Researcher: The target is a transglycosylase SLT domain-containing protein from Candidatus Saccharibacteria.

Target sequence: MRPALLKPKVAAVEAHTSASPKAAVEAAGADVCEGFRPLVAKYDWNVDIAMAVMKAESGCRTNTLGRNTNGTNDAGLFQVNSIHDTTDRRYQPEHNVALAYKIYAARSKWDSSGWKAWSVCLNGKVKCY

Starting minibinder: MSEELKKKIEKRKKEMKKYLSPEVYKKNVKEIDEPIEKHGDDEEDEEDIEIFVMSYGIPKAKK

How does the binder sit?

Modeller: Every structure and outcome here is a computed view of the interface, not a laboratory measurement. The binder's third helix lays Asp48, Ile51 and Phe52 along the target's helical stretch from Lys102 to Trp110. Binder Pro35, His39 and Ile49 also gather around that tryptophan, while Ser55 and Tyr56 hydrogen-bond to target Arg107. Binder Tyr19 and the tail meet the target around Asn70.

Researcher: Does the first trial, p.Asp48Leu with p.Lys63Ile, raise, lower or preserve binding?

Modeller: It raises predicted binding greatly, and this design becomes the template. Leu48 gives up a salt bridge to target Lys109 but still rests against it and Ala106, surfaces that may suit a nonpolar side chain. Binder Glu43 now pairs with that lysine as Asp45 lets go. Ile63, ending the tail, has no lasting contact. Neither swap can be credited alone.

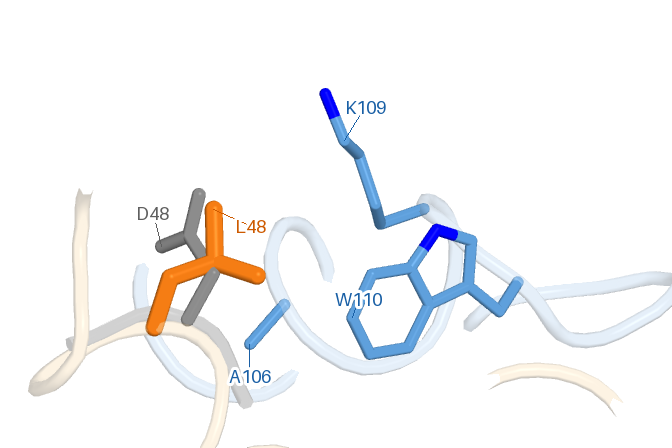
Binder p.Asp48Leu beside target Ala106, Lys109 and Trp110, with the old side chain gray, the new one orange and target residues blue. Here and below, any dashes link polar atoms that lie close in one sampled model; a bond that most other predictions lack is treated as absent in the text.

Researcher: Would p.Asn28Asp tighten or loosen the grip?

Modeller: Neither, in the prediction, so the template stays. This second-helix position makes no steady contact with the target as either residue.

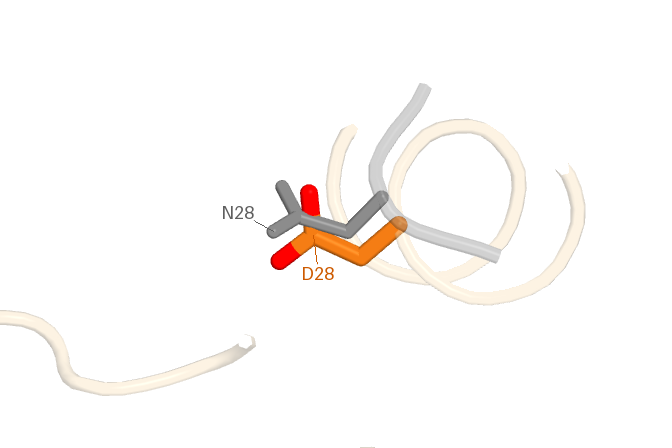
Binder p.Asn28Asp, with no target residue near enough to draw.

Researcher: A colleague thinks p.Tyr19Trp with p.Tyr56Gln binds more poorly than the template. Is that so?

Modeller: Yes, predicted binding is far poorer. Binder Tyr19 lies against target Asn70, and Tyr56 hydrogen-bonds to target Arg107 and Asp111. The variant cannot be placed reliably, so its contacts are unknown.

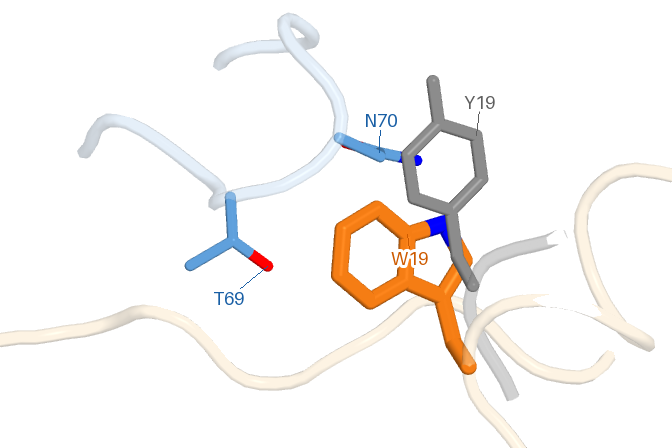
Binder p.Tyr19Trp beside target Thr69 and Asn70.

Researcher: Would binding be better or worse after p.Glu43Arg with p.Lys60Phe?

Modeller: Worse, as modelled. Binder Glu43 and Lys60 form salt bridges with target Lys109 and Asp74 respectively, and neither replacement holds a contact. Losing those charge pairs may be the cost.

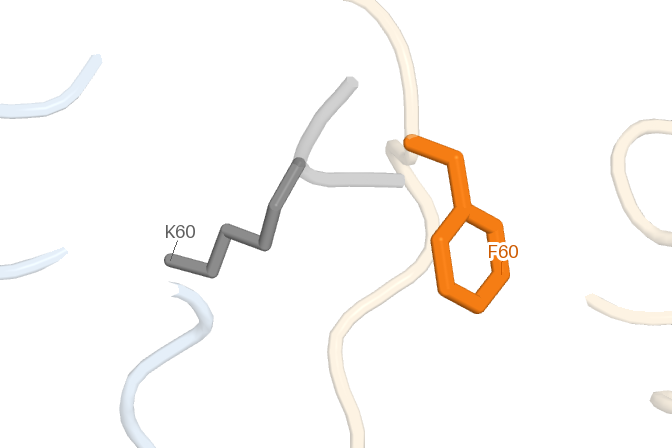
Binder p.Lys60Phe, with the old binder laid onto the new pose and no target residue near enough to draw.

Researcher: Does p.Lys60Tyr with p.Lys62Leu raise, lower or preserve binding?

Modeller: It lowers predicted binding. In the tail, Tyr60 only brushes target Thr69 instead of pairing with Asp74, and Leu62 loses the lysine's faint contacts. Positive charge may suit this region, though binder Glu43 also disengages.

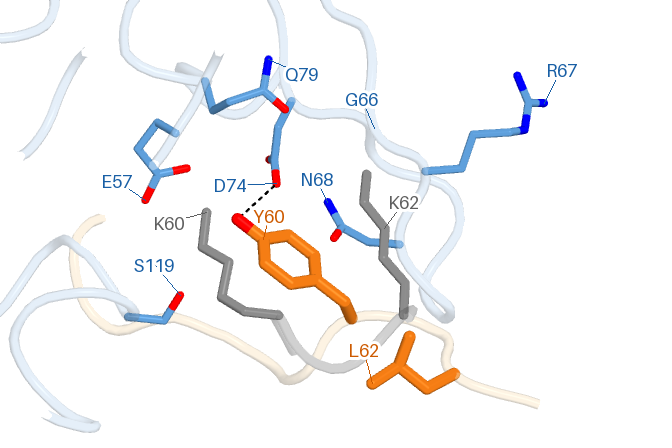
Binder p.Lys60Tyr and p.Lys62Leu with target residues including Arg67, Asn68 and Asp74.

Researcher: Would p.Tyr19Leu tighten or loosen the grip?

Modeller: Loosen it greatly, by prediction. Both side chains reach from the first helix to rest on target Asn70, so the contacts do not explain the drop.

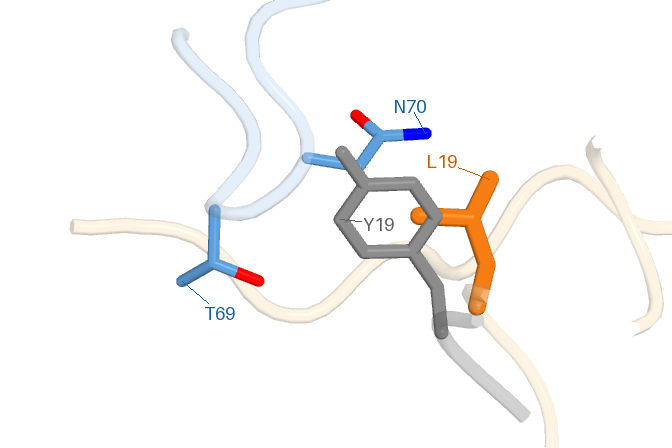
Binder p.Tyr19Leu beside target Thr69 and Asn70.

Researcher: Does p.Ser55Gln bind more poorly than the template, as my colleague supposes, or not?

Modeller: Yes, it is expected to bind more weakly. Gln55, ending the third helix, still hydrogen-bonds to target Arg107, but the backbone bond goes. Binder Tyr56 also loses its bond to target Asp111, and Lys60 its bridge to target Asp74. The longer side chain may displace its neighbours.

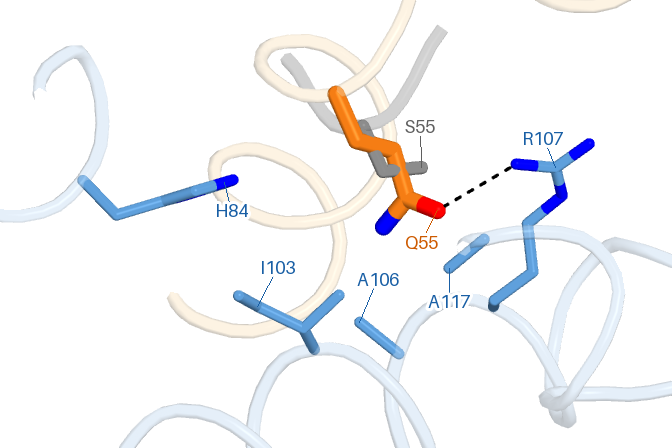
Binder p.Ser55Gln with target residues including His84, Ile103 and Arg107.

Researcher: Is binding better or worse after p.Glu43Tyr with p.Lys62Arg?

Modeller: Far worse, as computed. The swaps remove the charge that pairs with target Lys109 and enlarge a tail residue grazing target Arg67, Asn68 and Asp74. No dependable pose emerges to show which matters.

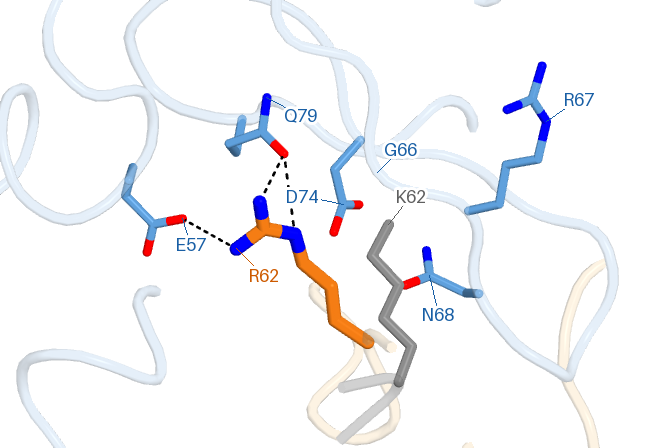
Binder p.Lys62Arg with target residues including Arg67, Asn68 and Asp74.

Researcher: Does p.Glu43Tyr with p.Lys62Leu raise, lower or preserve binding?

Modeller: It lowers predicted binding sharply. The glutamate facing target Lys109 is again gone, and binder position 62 now loses its charge too. The placement is too uncertain to reveal new contacts.

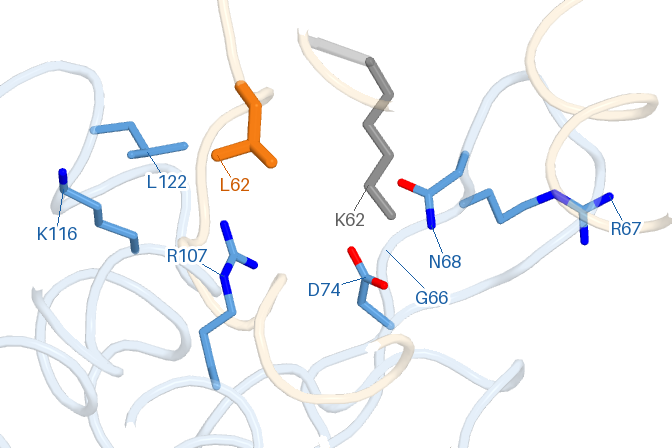
Binder p.Lys62Leu, laid onto the earlier design's pose, with target residues including Arg67, Asn68 and Asp74.

Researcher: Would p.Ser55Trp tighten or loosen the grip?

Modeller: Loosen it greatly, the prediction suggests. Serine hydrogen-bonds to target Arg107, whereas the tryptophan variant finds no convincing fit. Together with the glutamine result, this suggests there is little room here.

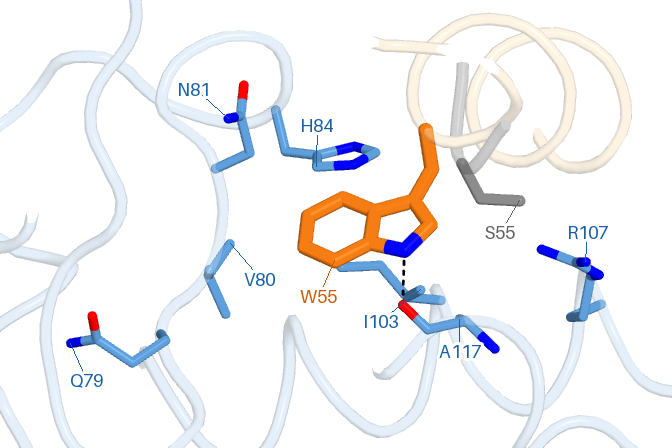
Binder p.Ser55Trp with target residues including His84, Ile103 and Arg107.

Researcher: My colleague expects poorer binding from p.Pro35Ile with p.Tyr56Trp. Do the predictions agree or disagree?

Modeller: They agree, and the predicted loss is large. Binder Pro35 touches target Trp110, and Tyr56 engages target Arg107 and Asp111. Without a trustworthy pose for the larger replacements, neither can be singled out.

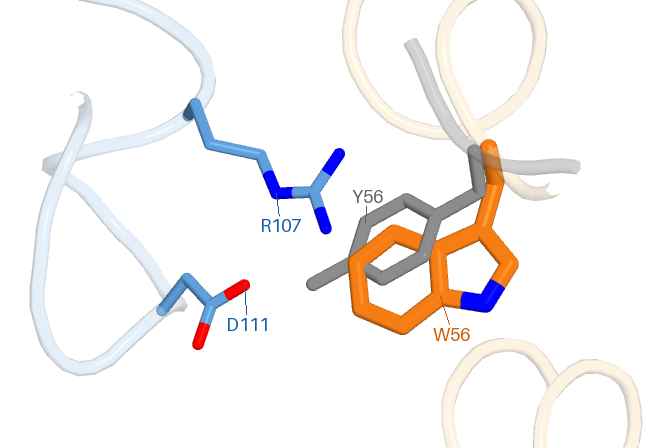
Binder p.Tyr56Trp beside target Arg107 and Asp111.

Researcher: Would binding be better or worse after p.Glu43Tyr with p.Leu48Asn?

Modeller: Neither, it is predicted to be similar, and the template stays. Tyr43 leaves the target and Asn48 keeps only target Ala106, while binder Glu15 gains a possibly compensating hydrogen bond to target Asn70. Since Tyr43 is tolerated here, the Lys62 swaps may have contributed to the earlier losses.

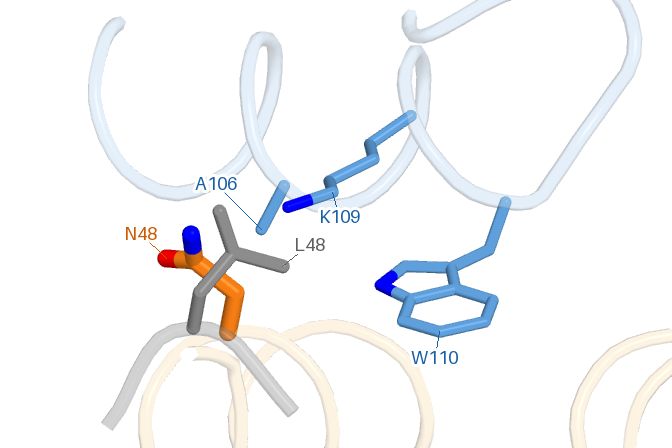
Binder p.Leu48Asn beside target Ala106, Lys109 and Trp110.

Researcher: Does p.Gly57Pro with p.Pro59Asn raise, lower or preserve binding?

Modeller: It raises predicted binding, and both swaps enter the template. Pro57 reaches target Leu122 where glycine had no steady partner, while Asn59 trades packing on target Asn70 for a glancing touch of Ser119. Binder Tyr56 loses its hydrogen bond to target Arg107. Proline may stiffen the start of the tail, but its effect is not isolated.

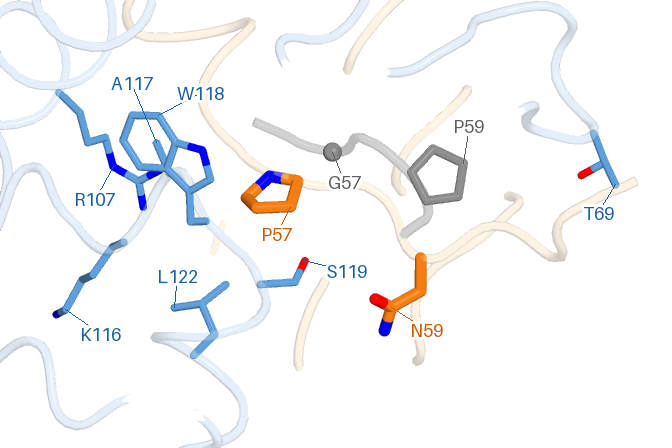
Binder p.Gly57Pro and p.Pro59Asn with target residues including Ala117, Ser119 and Leu122.

Researcher: Would p.Pro35Val tighten or loosen the grip?

Modeller: Tighten it, by prediction, and Val35 joins the template. Like proline, it lies against target Trp110, which now also gains a hydrogen bond with binder His39 and packing from Asp45. Valine restores the backbone NH that proline lacks, perhaps letting the second helix settle around the ring.

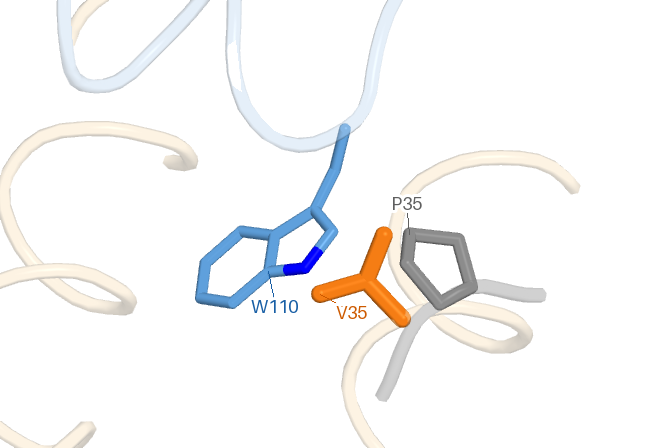
Binder p.Pro35Val beside target Trp110.

Researcher: Is it true, as my colleague thinks, that p.Val35Glu with p.Glu47His binds more poorly?

Modeller: Yes, far more poorly, as modelled. Glu35 still touches target Trp110 but puts a charge against its ring. His47, in the third helix, replaces a salt bridge to target Lys102 with a hydrogen bond and packing. Either change could be costly.

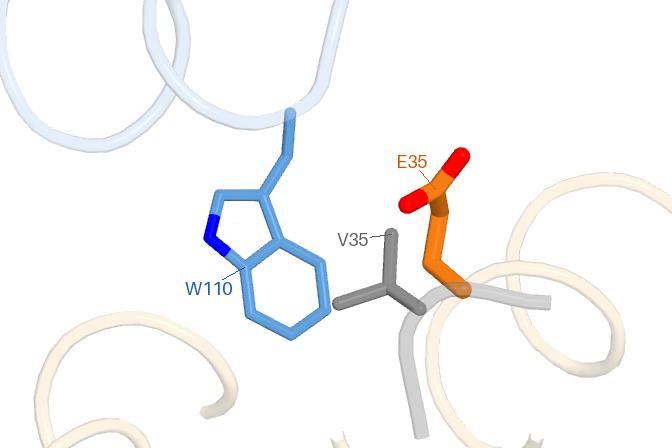
Binder p.Val35Glu beside target Trp110.

Researcher: Is binding better or worse after p.Tyr56Glu?

Modeller: Worse, in the prediction. Glutamate forms a salt bridge with target Arg107, but the tyrosine's packing against that arginine goes, as does binder Ser55's. A ring covering the arginine may be worth more than a charge pair.

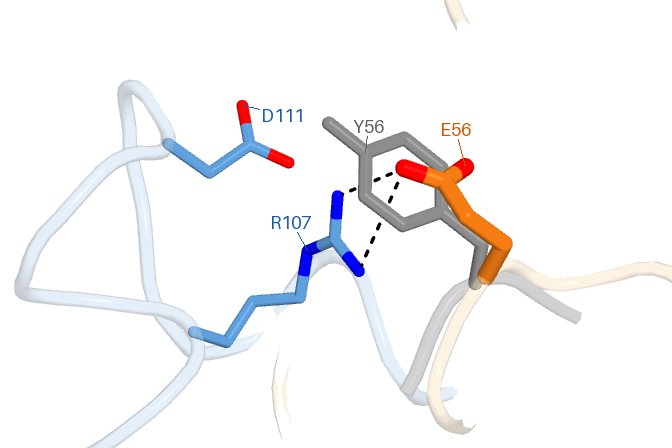
Binder p.Tyr56Glu beside target Arg107 and Asp111.

Researcher: Does p.Pro57Val with p.Ile63Leu raise, lower or preserve binding?

Modeller: It preserves predicted binding, so the template stays. Val57 keeps target Ala117 and Leu122 and adds Trp118 and Ser119. Leu63 leans on target Arg67, losing isoleucine's backbone bond there and its packing against Asn68 and Thr69. Gains and losses may cancel.

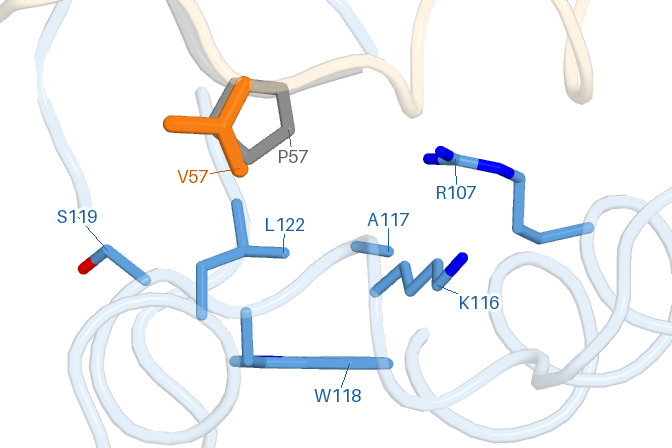
Binder p.Pro57Val with target residues including Ala117, Trp118, Ser119 and Leu122.

Researcher: Would p.Leu48Asp with p.Ile58Val tighten or loosen the grip?

Modeller: Neither is expected, and the template is kept. Asp48 leaves target Ala106 but, along with binder Asp45, regains a salt bridge to target Lys109. Binder position 58 only grazes target Asn70 either way. Leucine at 48 therefore seems dispensable in this setting.

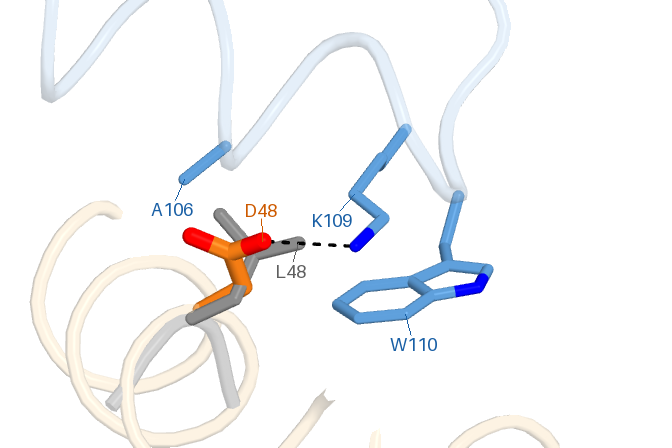
Binder p.Leu48Asp beside target Ala106, Lys109 and Trp110.

Researcher: Which design is best overall?

Modeller: The template carrying p.Pro35Val, p.Asp48Leu, p.Gly57Pro, p.Pro59Asn and p.Lys63Ile. It is predicted to bind far better than the start, with a confidently modelled interface.

Final sequence: MSEELKKKIEKRKKEMKKYLSPEVYKKNVKEIDEVIEKHGDDEEDEELIEIFVMSYPINKAKI

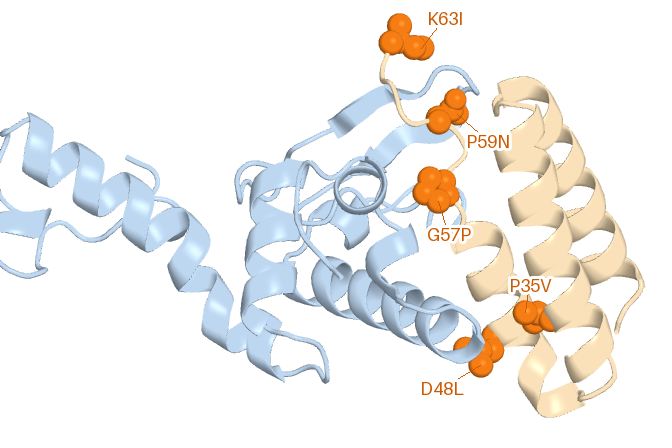
The whole final complex, with the target pale blue, the binder pale orange and side chains that differ from the start as orange spheres.

Researcher: What does this target want from a binder?

Modeller: The predictions favor a largely nonpolar cradle for target Trp110, built from binder Val35, His39, Ile49 and Phe52, with Ile51 against target Ile103 and Ala106. Of these, only position 35 is varied, and valine beats proline. At target Arg107 they favor a small hydrogen-bonding serine at binder 55 and tyrosine at 56. They also favor keeping binder Tyr19 by target Asn70, Glu47 opposite target Lys102, and the tail lysines, of which Lys62 finally pairs with target Asp74.

Binder 57 accepts proline or valine against target Leu122, and 48 tolerates leucine, asparagine or aspartate in the combinations seen. The predictions argue against bulk at 55, leucine at 19 and glutamate at 56. Less certainly, because these swaps come in pairs, they also discourage charge at 35 and replacing Glu47, Lys60 or Lys62.